# Minibinder design against a Flavobacterium TLP183/Psb32/MOLO-1 protein

The target is a TLP183/Psb32/MOLO-1 phosphatase superfamily protein from an unclassified Flavobacterium, possibly a single domain of it.

Target sequence: MKKLVFFLAISLFLSHHLFAQTKAESPNIFEKSYDYVNDFEKILTPSQVKSLSEFLKSNEAKTKNKILIVTTASITPYNDLNDYSLDLDKYLISKLNIDTTVLIVISKQLRQIQVQGVNKIRSKMSDQEMKDIISTYVVPELKKGDYYKGLQEGTSQIIKKLE

Starting minibinder sequence: MDERLIRLIEEFRRDIEYVMRHYKDRKERKRLISELIEEFEEKAEKAGFSEEDREIVEAVVELAKRFYLPPKYNFDWDGENN

Predicted structure:
Amino acid sequence: MKKLVFFLAISLFLSHHLFAQTKAESPNIFEKSYDYVNDFEKILTPSQVKSLSEFLKSNEAKTKNKILIVTTASITPYNDLNDYSLDLDKYLISKLNIDTTVLIVISKQLRQIQVQGVNKIRSKMSDQEMKDIISTYVVPELKKGDYYKGLQEGTSQIIKKLE
Amino acid sequence: MDERLIRLIEEFRRDIEYVMRHYKDRKERKRLISELIEEFEEKAEKAGFSEEDREIVEAVVELAKRFYLPPKYNFDWDGENN
Repeated sequence: MKKLVFFLAISLFLSHHLFAQTKAESPNIFEKSYDYVNDFEKILTPSQVKSLSEFLKSNEAKTKNKILIVTTASITPYNDLNDYSLDLDKYLISKLNIDTTVLIVISKQLRQIQVQGVNKIRSKMSDQEMKDIISTYVVPELKKGDYYKGLQEGTSQIIKKLE
Repeated sequence: MDERLIRLIEEFRRDIEYVMRHYKDRKERKRLISELIEEFEEKAEKAGFSEEDREIVEAVVELAKRFYLPPKYNFDWDGENN
């Protein structure tokens, strides 16, 4: 029932319930398949992708919190990672029915990371606590080029706070 | 569904789209979007919608916050960082 209301609200709020296919829309840059770890920039090894994906899948099964990771070299046509990540989340839920609790986007090319949650995480973790996790466990590893360690330790700490 | 709610949601969406199109400063966008959400909630409260329609109001507010005001944290690890 509430899920039906939520999808109705998505339809009404986006105003394109029927479609506004005036025709000839440019392909959406987010039009891809997604798993838990989406290493489009190829900054992780295949075994690291598998290990991190299994960790995140196990967490979702246990806690119902879906954490997704995306790596990307380009954010074109966006001018910053903030807008890219906001629209990626919108695409994931509205077009693919993928409801993330936390979406993590890394660009090695831009040397930037955005961690983005849903509002309900505020009852489990303050803004400062999240900033402390990222600055303590993630950023130092990203500076060293150890993207796997940064992501594994960062998500582990986030999971502990959301438990 | 109450036609007044449909119109209120459409007005809310248009106002958000206007802000996103015409204001590029991130802090100003957040402030304006927060104000629009508060206005939407106030108008919906005054309208006295049914419980079923109030659930739609709450869902629209949650979506607006998720799309435009989510908790988010950006770091640039090559500079002096945030």

All structures and effects on binding described here come from a prediction model, and none has been measured in a laboratory.

## 1. Positions 13, 16 and 77

The first candidate has glutamate in place of the binder's Arg13, methionine in place of Ile16 and phenylalanine in place of Trp77. Predicted binding is essentially unchanged, so the starting design remains the reference.

In the binder's first helix, positions 13 and 16 both stay against target Phe13, while the hydrogen bond from position 13 moves from target Ser15 to His16. In the binder's C-terminal loop, Phe77 keeps the backbone hydrogen bond to target Arg111 and the contacts with Leu142 and Tyr147, but does not reach Ile106, Ile113 or Lys143. A smaller aromatic ring seems tolerable here, although the other changes could mask a cost.

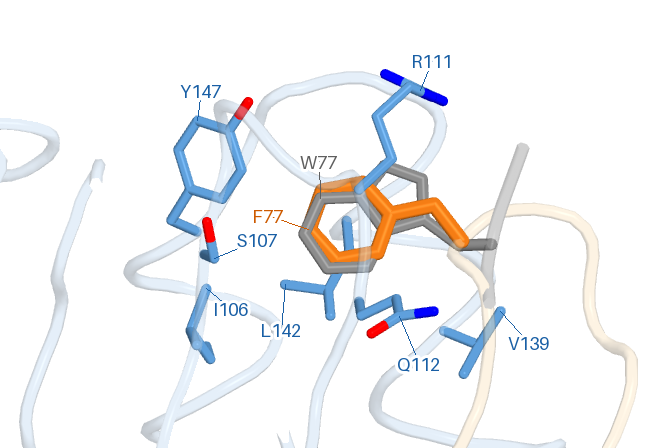
Phenylalanine (orange) in place of binder Trp77 (gray), with target residues including Ile106, Arg111, Leu142 and Tyr147 in blue. Here and below, any dashes link polar atoms that lie close in one sampled model; the description keeps to bonds found in a majority of the models.

## 2. Positions 16 and 69

With tyrosine in place of Ile16 and phenylalanine in place of Leu69, the candidate scores below the reference in predicted binding. Neither change is kept.

Tyr16 meets target Phe13, as the isoleucine does. Leu69, in the loop after the binder's third helix, only grazes target Asn119 and Arg122, and Phe69 grazes just Arg122. The rings therefore add bulk without finding new partners, and binder Phe67 loses contact with target Phe13. Crowding is a possible cause, but the effect cannot be assigned to either change.

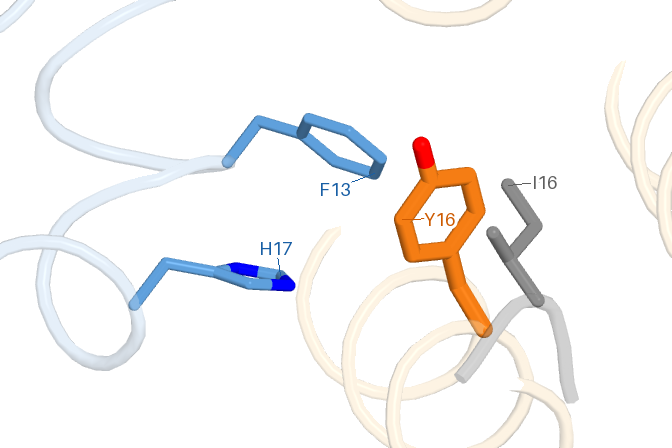
Tyrosine in place of binder Ile16, shown with target Phe13 and His17.

## 3. Position 26

Tyrosine in place of Arg26, in the binder's second helix, is expected to reduce affinity. The reference stands.

The arginine forms a salt bridge with target Asp80 and lies against Asn82, whereas the tyrosine finds no lasting partner. Other contacts shift too: binder Leu69 gains a backbone hydrogen bond to target Arg122, but Pro71 loses its backbone pairing with target Gly117. The rigid ring may fit this polar patch poorly and disturb the way the binder sits.

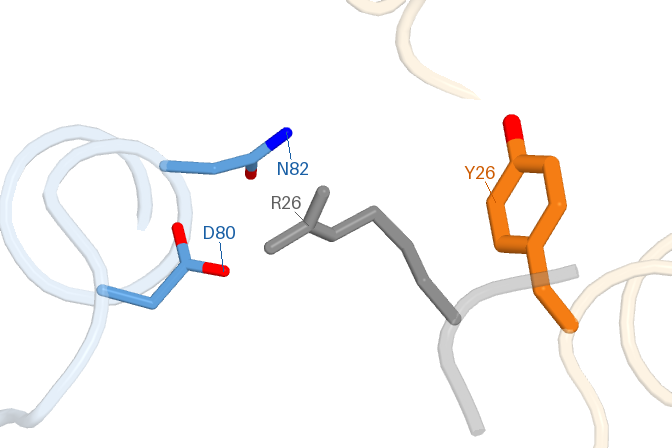
Tyrosine in place of binder Arg26, shown with target Asp80 and Asn82.

## 4. Position 77

Lysine in place of Trp77 gives a far poorer predicted binder and is discarded.

The tryptophan sits among target Ile106, Ile113, Leu142 and Tyr147, with Lys108, Arg111 and Lys143 also against it. With lysine, the model cannot place the binder reliably, so there are no new contacts to interpret. The likely problem is that a broad aromatic surface gives way to a positive charge, in a hydrophobic pocket already bordered by positive residues.

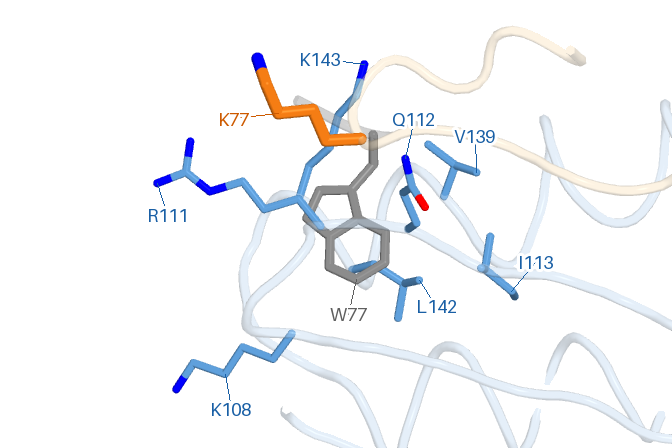
Lysine in place of binder Trp77, shown with target residues including Lys108, Arg111, Ile113 and Leu142.

## 5. Position 77

This candidate carries tyrosine in place of Trp77. Predicted binding is reduced, and the tryptophan stays.

Tyr77 preserves the backbone hydrogen bond to target Arg111 and adds a hydrogen bond to Tyr147, but gives up the tryptophan's contacts with Ile106, Lys108 and Ile113. Binder Phe67 also leaves target Phe13. Ring size alone is an incomplete explanation, since phenylalanine misses the same isoleucines in candidate 1 with no net cost. The polar hydroxyl may suit the pocket poorly, though the extra changes in that candidate blur the comparison.

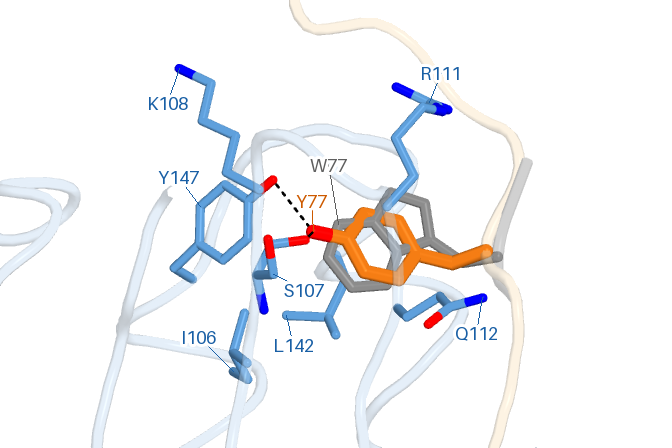
Tyrosine in place of binder Trp77, shown with target residues including Ile106, Arg111, Leu142 and Tyr147.

## 6. Position 74

Phenylalanine in place of Asn74 leaves predicted binding about level with the reference, and is not adopted.

This position lies in the binder's strand, which pairs with a strand of the target. The asparagine donates or accepts a hydrogen bond at target Gln114, while the phenylalanine rests against Leu81 and Gln112. Neighboring binder Phe75 also picks up target Ser135. The added packing appears roughly to offset the lost polar interaction.

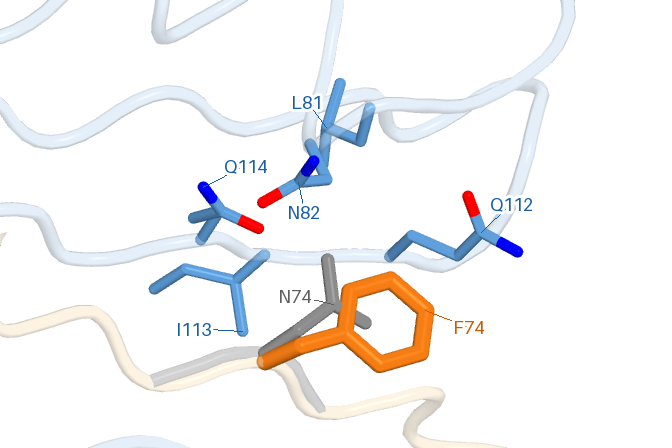
Phenylalanine in place of binder Asn74, shown with target residues including Leu81, Gln112 and Gln114.

## 7. Position 9

Phenylalanine in place of Ile9, in the first helix, is expected to reduce affinity sharply. The reference keeps its isoleucine.

Ile9 touches target Leu12, and Phe9 touches both Leu12 and Phe13. Meanwhile, binder Val60 loses target Ala9, and binder Arg26 loses target Asn82. These modest shifts do not explain so large a drop. One possibility is that the ring is too bulky for the space where the binder's helices meet the target's N-terminal helix.

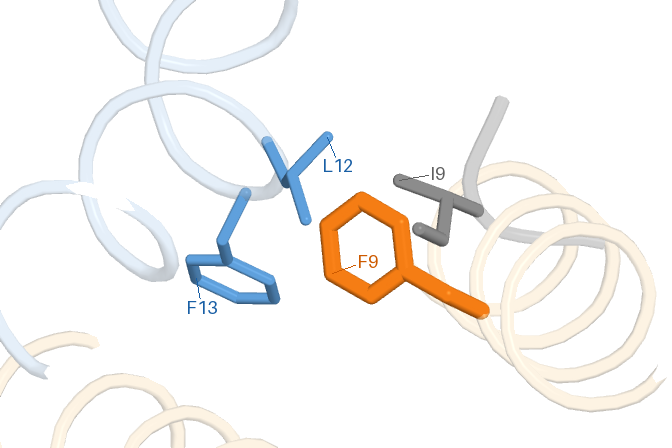
Phenylalanine in place of binder Ile9, shown with target Leu12 and Phe13.

## 8. Positions 16 and 66

Here tyrosine in place of Ile16 is paired with glutamate in place of Arg66. The candidate falls far below the reference in predicted binding, and both changes are dropped.

No reliable binding arrangement emerges. In the reference, Ile16 meets target Phe13, while Arg66 in the third helix forms salt bridges with target Asp89 and Asp99 and a hydrogen bond to the backbone of Thr100. Glutamate would bring a negative charge to those aspartates. Since Tyr16 accompanies a milder loss in candidate 2, the charge reversal is the likelier cause, but it is not tested alone.

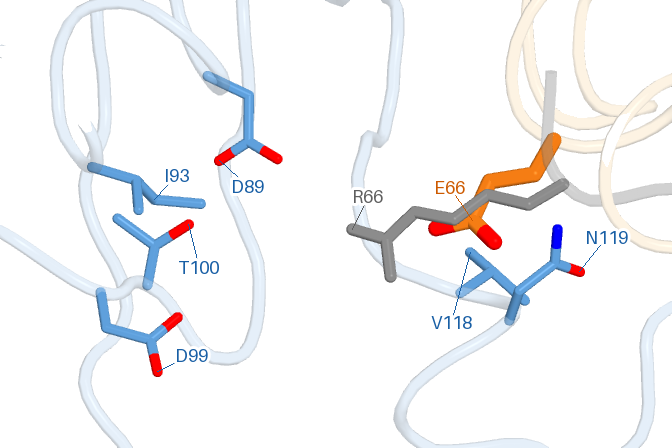
Glutamate in place of binder Arg66, shown with target residues including Asp89, Asp99 and Thr100.

## 9. Position 72

Leucine in place of Lys72, in the binder's strand, is expected to enhance affinity. This candidate becomes the reference.

The lysine lies along target Asn82, Gln114 and Gln116 without making a salt bridge. The leucine keeps Gln116 and reaches Leu86. In this setting, a contact between hydrophobic side chains plausibly contributes more than a charge with no partner.

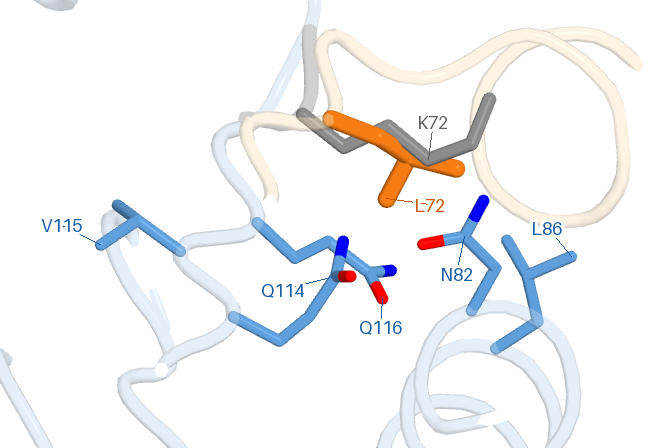
Leucine in place of binder Lys72, shown with target residues including Asn82, Leu86, Gln114 and Gln116.

## 10. Positions 73 and 80

The candidate with phenylalanine in place of Tyr73 and aspartate in place of Glu80 is a poorer predicted binder than the Leu72 reference. Neither change goes forward.

Phe73 retains the backbone pairing with target Val115 and the packing against Met130, Lys131 and Ile134. Lacking the hydroxyl, it loses the hydrogen bond and contact with target Asp127. Binder position 80, in the tail, has no persistent contact in either form. Losing touch with Asp127 may therefore matter in this version of the binder, although the two changes are not separated.

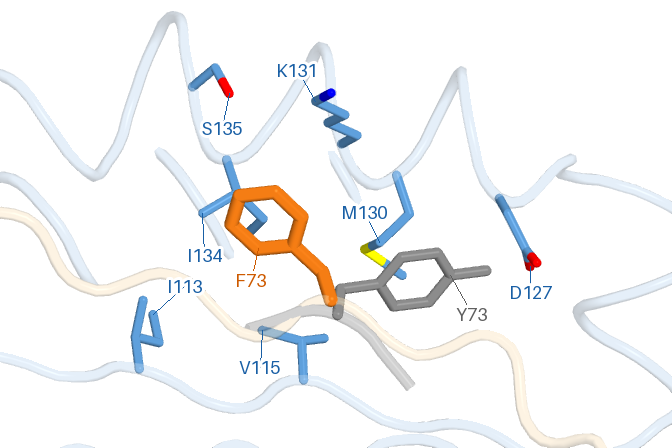
Phenylalanine in place of binder Tyr73, shown with target residues including Val115, Asp127, Met130 and Ile134.

## 11. Positions 17, 56 and 75

This candidate combines aspartate in place of Glu17, valine in place of Ile56 and leucine in place of Phe75. Predicted binding is reduced, and the reference is retained.

Asp17 only brushes target His17, where the glutamate has no stable contact. In the third helix, Val56 loosens the isoleucine's packing against target Leu8. Leu75 keeps its backbone pairing with target Ile113 and its contact with Val139, but loses Lys131 and Ile134. Binder Leu72 also parts from target Leu86. Thinner hydrophobic packing across several sites may account for the result, with no single change clearly responsible.

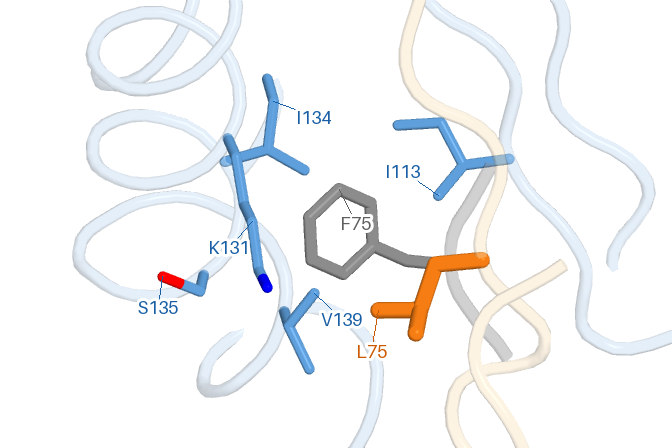
Leucine in place of binder Phe75, shown with target Ile113, Lys131, Ile134, Ser135 and Val139.

## 12. Positions 26, 70 and 71

Asparagine in place of Arg26, glycine in place of Pro70 and isoleucine in place of Pro71 together improve predicted binding. All three join Leu72 in the new reference.

Asn26 makes a hydrogen bond to target Asn82, against which the arginine only rests. Gly70 gives up the proline's contacts with target Leu86 and Gln116 but forms a backbone hydrogen bond to Arg122. Ile71 keeps the pairing with target Gly117 and the contacts with Ile121 and Arg122, while trading Val118 and Asn119 for Met125, Asp127 and Met130.

Binder Lys24 and Lys30 gain salt bridges with target Asp83 and Asp127, respectively, though Lys30 also comes near the like-charged Arg122. Binder Tyr73 loses its hydrogen bond to Asp127, so that bond is dispensable here. Removing the rigid prolines may let the start of the strand settle into a better fit, but the gain belongs to the changes as a group.

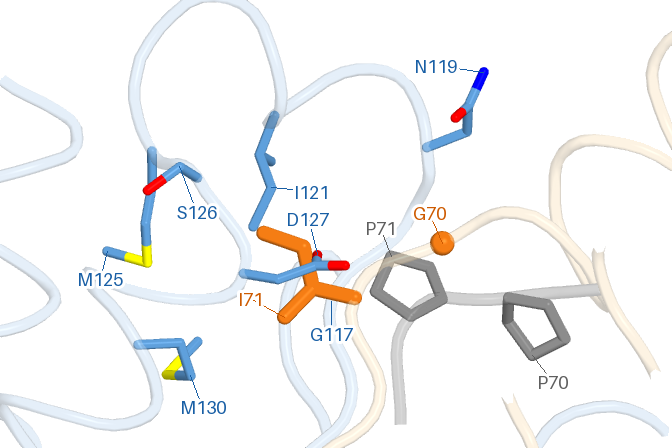
Isoleucine in place of binder Pro71 and glycine in place of Pro70, shown with target residues including Gly117, Ile121, Met125 and Met130.

## 13. Positions 72 and 73

With lysine in place of Leu72 and isoleucine in place of Tyr73, the candidate scores above the reference in predicted binding and replaces it. Position 72 thus returns to its starting residue.

Lys72 only skims its surroundings, including target Leu86 and Gln116, against which the leucine sits firmly. Binder Phe67 and Tyr68 now cover Leu86, which may make the leucine unnecessary. Ile73 keeps the backbone pairing with target Val115 and the contact with Lys131, and exchanges Ile134 for Asp127 and Met130. A β-branched residue generally suits a strand and may fit well beside Ile71, though neither change is isolated.

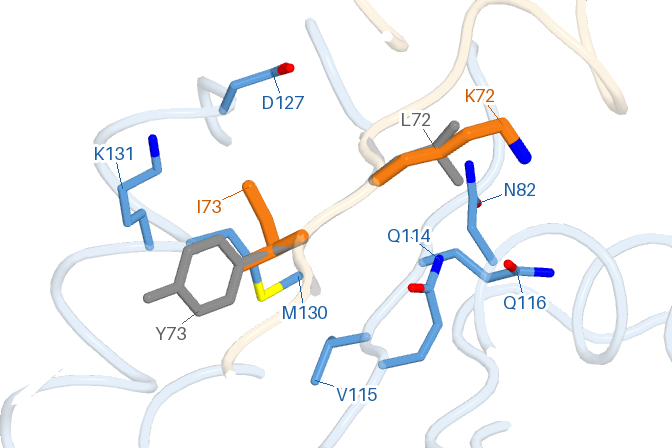
Isoleucine in place of binder Tyr73 and lysine in place of Leu72, shown with target residues including Val115, Gln116, Asp127 and Met130.

## 14. Positions 14, 26 and 75

The changes here are lysine in place of Arg14, leucine in place of Asn26 and leucine in place of Phe75. Predicted binding is about the same, and none is carried forward.

Binder position 14 stays clear of the target. Leu26 touches target Asn82 without the asparagine's hydrogen bond. Leu75 holds the backbone pairing with target Ile113 and the contact with Ile134, but loses Lys131, Ser135 and Val139. The salt bridge from binder Lys24 also disappears. These losses leave the level outcome unexplained, but they caution against blaming Leu75 alone for candidate 11.

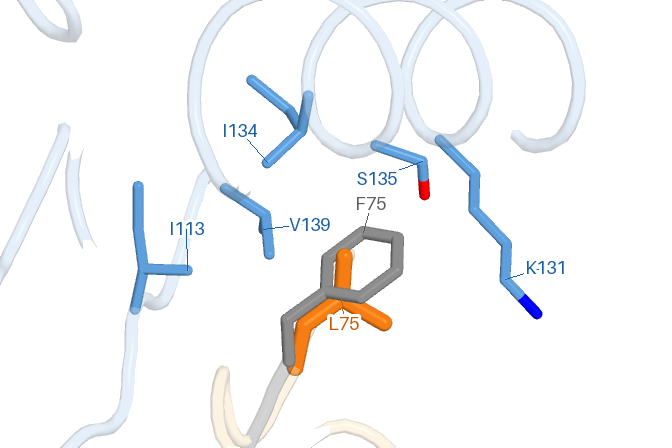
Leucine in place of binder Phe75, shown with target residues including Lys131, Ile134 and Val139.

## 15. Position 71

Valine in place of Ile71 makes no appreciable difference to predicted binding, so the isoleucine stays.

Val71 preserves the backbone pairing with target Gly117 and the contacts with Ile121, Asp127 and Met130. It no longer reaches Arg122 or Met125, and binder Leu69 loses its backbone hydrogen bond to Arg122. The shorter branched side chain apparently covers the part of this site that matters most.

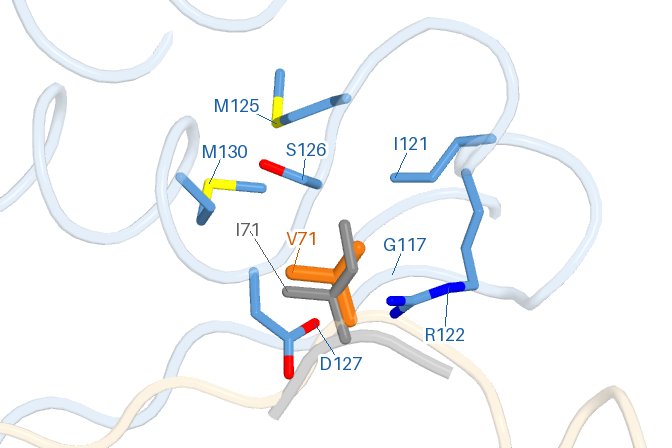
Valine in place of binder Ile71, shown with target residues including Gly117, Ile121, Met125 and Met130.

## The final design and what the predictions favor

Candidate 13 is the best design overall, with a confidently modelled interface and far better predicted binding than the start. It carries asparagine in place of Arg26, glycine in place of Pro70, isoleucine in place of Pro71 and isoleucine in place of Tyr73.

Final sequence: MDERLIRLIEEFRRDIEYVMRHYKDNKERKRLISELIEEFEEKAEKAGFSEEDREIVEAVVELAKRFYLGIKINFDWDGENN

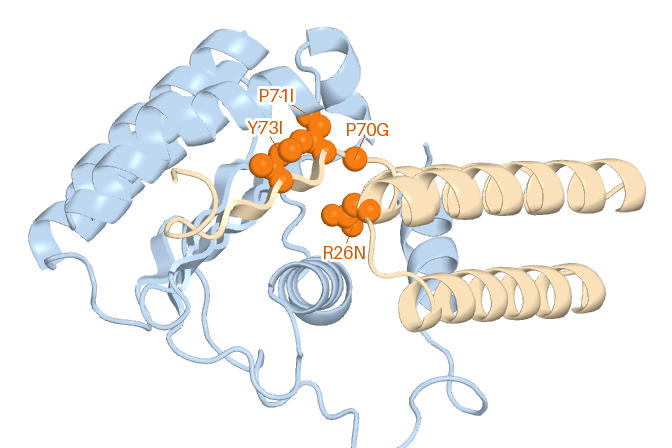
The whole final complex, with the target in pale blue, the binder in pale orange and the side chains that differ from the start as orange spheres.

The predictions favor a binder strand whose backbone pairs with target Gly117, Val115, Ile113 and Arg111 through positions 71, 73, 75 and 77. Their side chains are best kept hydrophobic: isoleucine or valine at 71, isoleucine at 73, phenylalanine at 75 (leucine passes in one combination) and tryptophan at 77 (phenylalanine likewise). Glycine at 70 is favored as part of a proline-free entry to the strand. Position 74 accepts asparagine or phenylalanine, and the preference at 72 seems to depend on its neighbors.

In the binder's helices, the models place Ile9, Phe12, Ile16, Ile56, Val60, Leu63 and Phe67 against the target's hydrophobic N-terminal stretch, much of it around Phe13. They favor keeping a positive Arg66 at target Asp89 and Asp99, and a residue at 26 that stays in touch with target Asn82.

The changes to avoid on these predictions are lysine or tyrosine at 77, phenylalanine at 9 and tyrosine at 26. A negative charge at 66 and aromatic bulk at 16 or 69 also look unfavorable, although they appear only in combinations.